Shaping an antibody interface against a Filimonas DUF4907 protein

The target was a DUF4907 domain-containing protein from Filimonas, possibly a single domain of it. Its site combined a strand, adjoining loops and short helical stretches.

Target sequence: MLLAVVSCKEQKKKESPDDLLPIELKLVQLGEGQWGYDIYVDHKMYIKQDRIPAVSGLHAFVSKEEAEKTGKLVVEKIKKGQVPALSKAEIQQLNITIK

Starting antibody Fv: VH: QVQLVESGGGVVQPGGSLRLSCAASGFDFDTFFMHWVRQVPGKGLEWVAIIFPTGRKKYYADSVQGRFTISRDNSKKTLFLRMNSLRAEDTAVYYCAKFDYSNDERGYWGQGTLVTVSS VL: DIQMTQSPSTLSASVGDRVTITCRASQGVDAHLAWYQQKPGKAPKLLIYKLDELESGVPSRFSGSGSGTEFTLTITSLQPEDFATYYCQQSLDPLTFGQGTKVEIK

Here is the predicted structure of the unmutated complex.
């Protein structure tokens, strides 16, 4: 009983304040076959992404699914307190279509 | 129009302290990463620090780590740089920069404020 | 830390010349690359962002190109107002700059 109470009450480590803020990923249809995402932190616009990052040219995501998996990776960087820039290698590993 | 106005520069002795301010207007300050970038007169640009939109996460160049503190007051739309333990090599024009990590990754700059560290 | 190396440090040219400035990154920065122009006593002015996108109001004689770790700013017909110092900048982690290329009148 005592061990169970201690385990339930113990905070392992205090997360940074940015880690505790609500993060919302909203997928945005920009046109037919054109997708982007918006990321909100603490209910404020944090990232507006209408184009595939890291590659040259003005290419929207071709599907909701590709926008979502890319946006989720950016959300994970925000949670880790990292700069939310994606490398080309990260985009390639997500199998993002670039038309 | 985006405006960034730095202030608080001046002459200070080695080992001294100084606080720079940057008043921002013409954009939603709360949603942008902000930077300090410096330039020794007649030399190139050197990145100094970044602060995230909420003000909680911060990173510094190795040359200033442990001596400088970047901060922001989103209610007053103001960026700050507290500089402690100043050295002669910290003599530079200090620029406040707005950086958009959304779509285009574009930077916009103030006019700068001069910090001179000399005896 | 991503190091950016520009060449040449100084370039002498005449009005009408084609000018090429090279920037090399210590690791791949892909499209996270910008070019700035700076004149004495002024703040840096953005020319090119996202590798090859021209900033609004920048003349079309400026262009950016490159890939991976090697990047180029080109001015196809140098004008009197183009004598300035040019900097490349990466924004992948978080920002670093080349040391600059001064373009001088020949």

Numbering ran sequentially along each chain. All structures and outcomes were computed rather than measured, with binding changes reflecting how a prediction rated each mutant's interface.

The heavy chain initially covered target K44 to R51 and G81 to P84, while the light chain met A54 to L58 and A85 to K88. The starting design served as the current lead until a mutant outranked it.

The first mutant, A to F at light-chain position 31, ranked worse. Alanine had rested against target A54 and V55 and shared a backbone hydrogen bond with A54. Phenylalanine also reached S56 but lost that bond, and light-chain H32 left A54, suggesting that the ring displaced the loop.

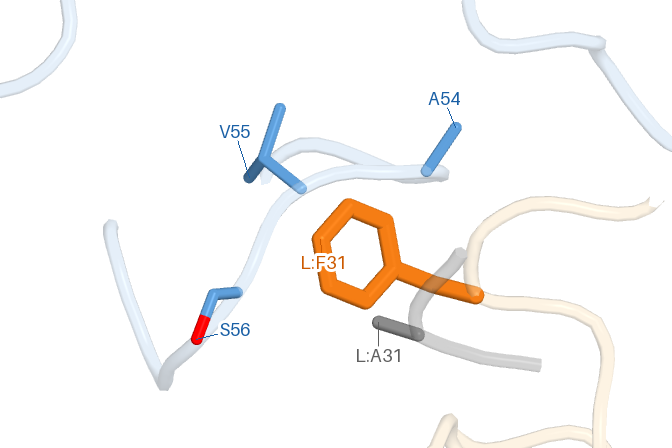
Light-chain A to F at position 31 beside target A54, V55 and S56, with the old side chain gray, the new orange and the target blue. These views use one predicted model apiece and draw its polar contacts as dashes; the text goes by what most predictions agree on, which may be fewer bonds.

Combining F to Y at heavy-chain position 52 with D to N at light-chain position 30 brought a large predicted loss. The phenylalanine had lain against target G81, Q82 and V83, and the aspartate had hydrogen-bonded to the K88 backbone. The mutant could not be placed reliably, leaving the roles of the added hydroxyl and removed charge unresolved.

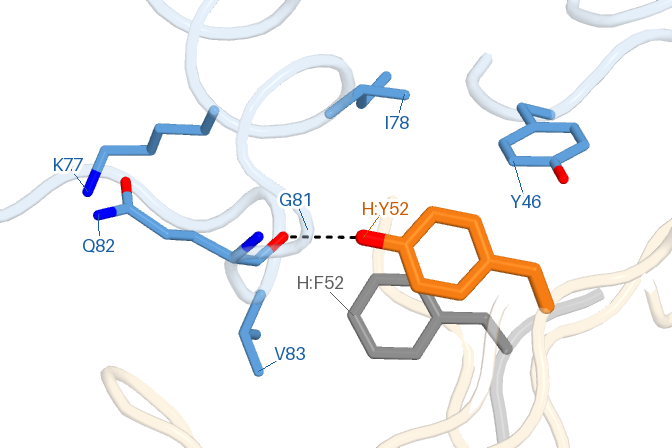
Heavy-chain F to Y at position 52, with target Y46, K77, I78 and G81 to V83.

The heavy-chain pair F to M at position 33 and N to L at position 103 was disfavored by the calculation. Methionine kept the ring's contact with target P84 but lost Y46. Asparagine had hydrogen-bonded to the backbone of target K48 and D50, whereas leucine, lacking a polar side chain, made no lasting contact. Either loss could have mattered.

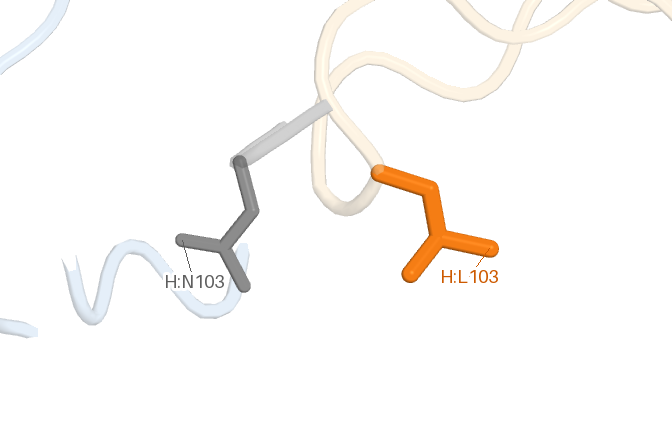
Heavy-chain N to L at position 103, with the old binder laid onto the new pose.

T to S at heavy-chain position 31, together with E to Y at heavy-chain position 105, gave a predicted gain. Threonine had simply leaned on target M45, while serine hydrogen-bonded to its backbone. Glutamate had grazed target A85, and tyrosine brushed P53 and A54 instead. Heavy-chain N103 also gained hydrogen bonds to target Q49 and the R51 backbone. Neither replacement could claim sole credit, and both entered the current lead.

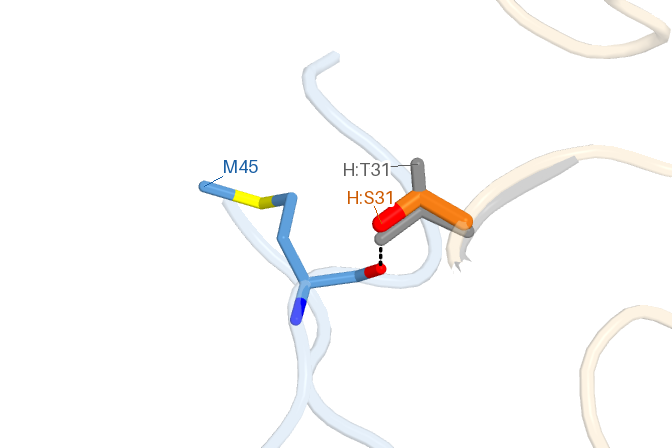
Heavy-chain T to S at position 31, beside target M45.

K to T at heavy-chain position 57 ranked better. Lysine had lain against target S16 and G81, whereas threonine hydrogen-bonded to D18. A short hydroxyl side chain perhaps fitted here better than a long, flexible one, even though light-chain A31 lost its backbone bond to target A54. This replacement was carried forward.

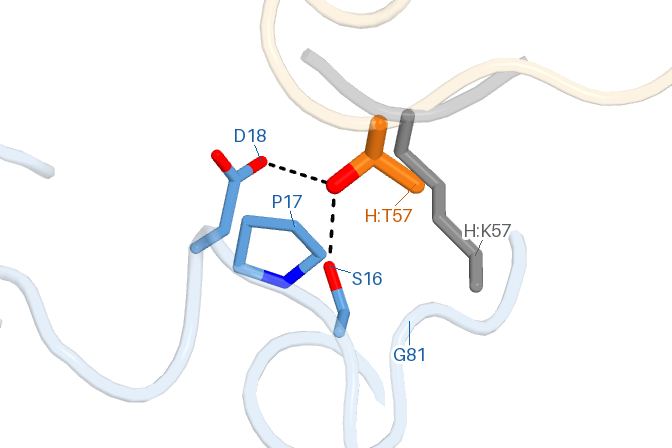
Heavy-chain K to T at position 57, with target S16, P17, D18 and G81.

A mutant with D to N at heavy-chain position 30, Y to Q at heavy-chain position 59 and L to Y at light-chain position 92 was expected to hurt binding. Neutralizing the aspartate removed its salt bridge to target K44. Glutamine kept the hydrogen bond to the target G81 backbone but not the packing, and the new tyrosine added target L86 to A85 and S87. Heavy-chain D104 also lost its salt bridge to target R51, so lost charge pairing may have outweighed the added packing.

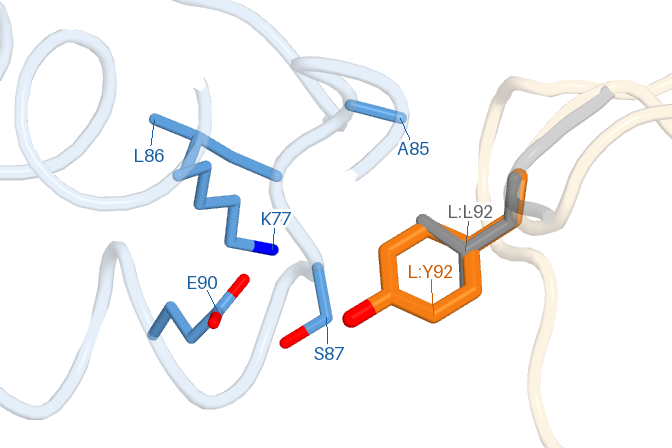
Light-chain L to Y at position 92, with target K77, A85, L86, S87 and E90.

A large predicted loss followed F to L at heavy-chain position 33 with Y to N at heavy-chain position 105. Leucine held target Y46 but lost P84, the reverse of methionine, suggesting that the ring was needed to span both. Tyrosine had hydrogen-bonded to the target A54 backbone in the current lead, while asparagine found no stable partner.

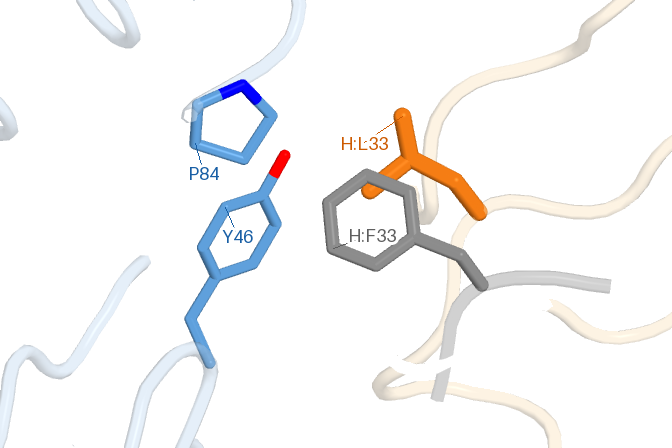
Heavy-chain F to L at position 33, beside target Y46 and P84.

The calculation disfavored H to Y at light-chain position 32. Tyrosine kept histidine's contact with target A85 and its hydrogen bond to the L86 backbone, and added packing on A54 and L86 and a bond to the A54 backbone. However, heavy-chain T57 and Y105 lost their bonds to target D18 and A54. The local gains apparently came at a cost elsewhere.

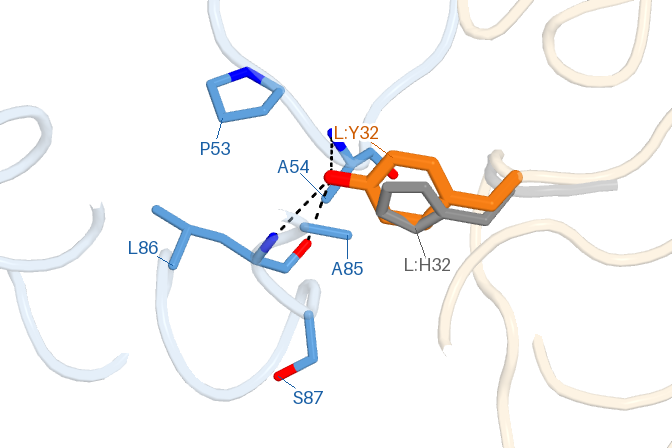
Light-chain H to Y at position 32, with target P53, A54 and A85 to S87.

Y to S at heavy-chain position 101 plus A to V at light-chain position 31 ranked far worse. The tyrosine had covered target V83, and the alanine A54 and V55. Serine might have exposed a hydrophobic patch, or valine crowded the loop, but the modelled complex was too uncertain to tell.

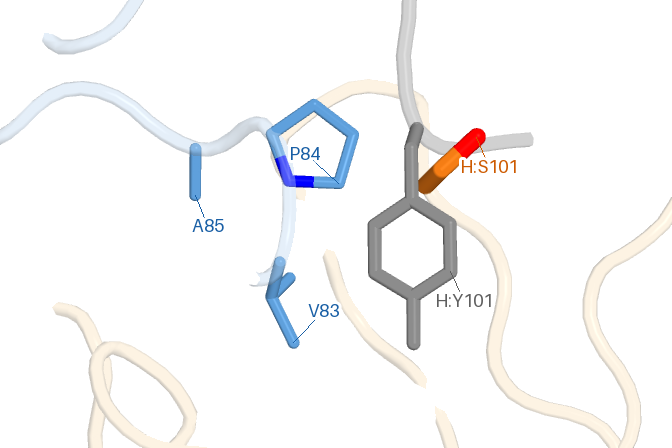
Heavy-chain Y to S at position 101, with target V83, P84 and A85.

S to D at heavy-chain position 31, N to S at heavy-chain position 103 and H to F at light-chain position 32 were together strongly disfavored. The original residues had hydrogen-bonded to target M45, to K48 through D50, and to L86, respectively. Each replacement altered hydrogen-bonding capacity, but no dependable binding geometry emerged to show which mattered.

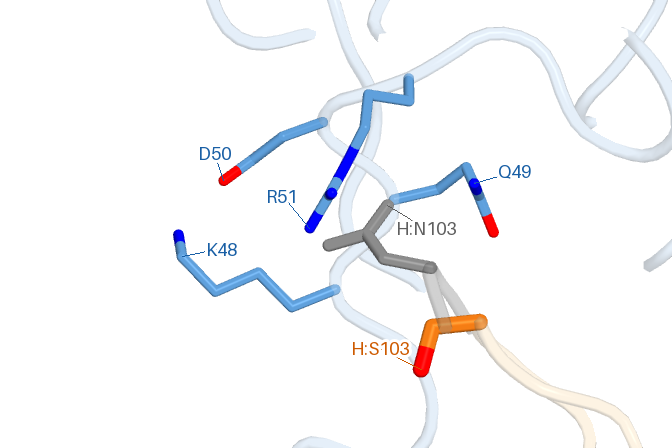
Heavy-chain N to S at position 103, with target K48 to R51.

T to Y at heavy-chain position 57 with N to S at heavy-chain position 103 was expected to hurt greatly. Tyrosine traded threonine's hydrogen bond to target D18 for packing on G81. Serine bonded to the backbone of target D50 and R51 but lost asparagine's links to K48 and Q49.

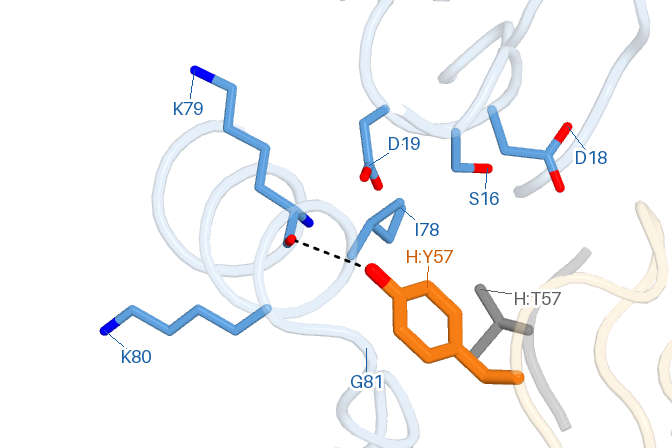
Heavy-chain T to Y at position 57, with target S16, D18, D19 and I78 to G81.

A to I at light-chain position 31 produced a predicted loss. Isoleucine kept target A54 but lost V55, and heavy-chain T57 and Y105 lost their hydrogen bonds to the target. Like phenylalanine, it seemed too bulky for this position.

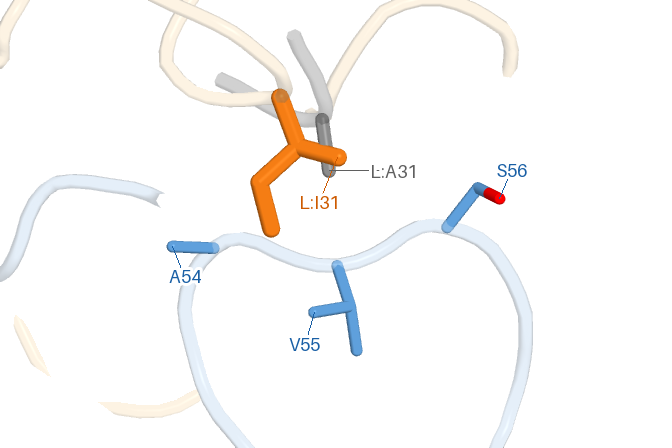
Light-chain A to I at position 31, beside target A54, V55 and S56.

On its own, N to S at heavy-chain position 103 ranked far worse. Serine again bonded to the target D50 and R51 backbone while losing K48 and Q49, and a new salt bridge from heavy-chain D28 to target K44 did not compensate. Asparagine's longer amide probably bridged this stretch as a hydroxyl could not. This replacement alone could therefore have explained the large losses in the earlier mutants containing it.

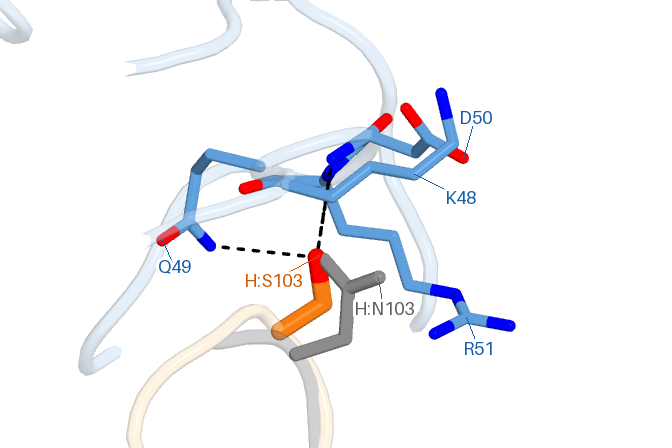
Heavy-chain N to S at position 103, beside target K48, Q49, D50 and R51.

Pairing F to I at heavy-chain position 33 with D to I at light-chain position 93 led to a large predicted loss. The ring had spanned target Y46 and P84, while the aspartate only skimmed V83. Losing the ring was a plausible cause, but the mutant's placement was too doubtful to confirm it.

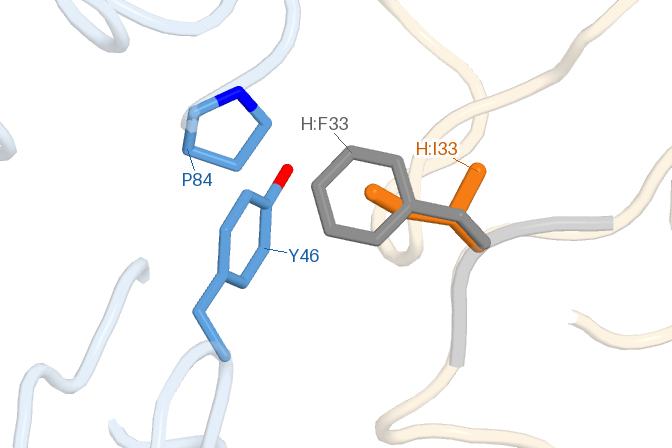
Heavy-chain F to I at position 33, with target Y46 and P84 and the mutant laid onto the earlier design's pose.

S to G at heavy-chain position 102, H to Y at light-chain position 32 and P to L at light-chain position 94 were jointly favored by the calculation. Glycine gave up serine's hydrogen bond to the target K48 backbone but kept its own backbone bond to Q49. Tyrosine added packing on target A54 and L86, while leucine, like proline, hardly reached V83. Light-chain D30 and A31 regained bonds to the target K88 and A54 backbone. Because the tyrosine alone had ranked worse, its companions perhaps let the loops settle differently. All three replacements were kept.

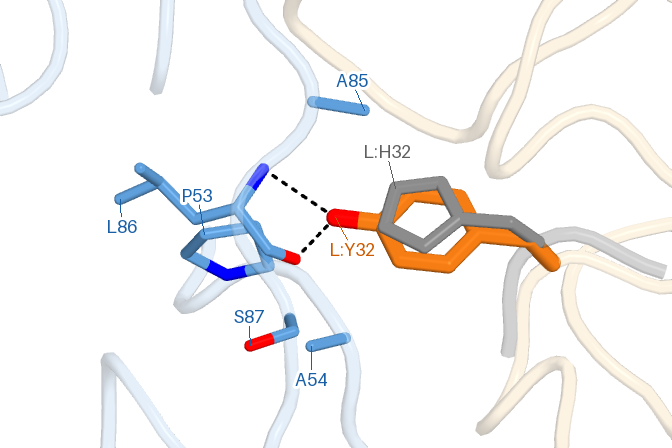
Light-chain H to Y at position 32, beside target P53, A54, A85, L86 and S87.

That mutant was the best overall, ranking far better than the start with a confidently predicted interface. It carried heavy-chain S31, T57, G102 and Y105, and light-chain Y32 and L94.

Final design: VH: QVQLVESGGGVVQPGGSLRLSCAASGFDFDSFFMHWVRQVPGKGLEWVAIIFPTGRTKYYADSVQGRFTISRDNSKKTLFLRMNSLRAEDTAVYYCAKFDYGNDYRGYWGQGTLVTVSS VL: DIQMTQSPSTLSASVGDRVTITCRASQGVDAYLAWYQQKPGKAPKLLIYKLDELESGVPSRFSGSGSGTEFTLTITSLQPEDFATYYCQQSLDLLTFGQGTKVEIK

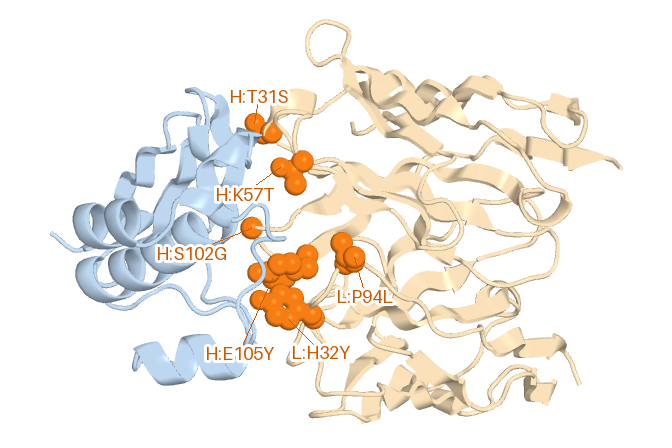
The final complex, with the target pale blue, the binder pale orange and side chains that differ from the start as orange spheres.

The predictions favored a binder that hydrogen-bonded along the target's exposed backbone. The clearest requirements were asparagine at heavy-chain 103, facing target K48 to D50, and a small residue at light-chain 31, against A54 and V55. Short hydroxyl side chains suited heavy-chain 31 and 57, although in the final model T57 rested on target G81 and heavy-chain T54 bonded to D18.

With evidence only from combined replacements, the predictions also favored keeping aromatic rings at heavy-chain 33, 52 and 101 over target Y46 and G81 to P84, and acidic heavy-chain D30 and D104 opposite target K44 and R51. Tyrosine at light-chain 32 was favored only alongside heavy-chain G102 and light-chain L94. The changes to avoid were bulk at light-chain 31, a shorter or nonpolar side chain at heavy-chain 103 and, more tentatively, aliphatic substitutes for heavy-chain F33.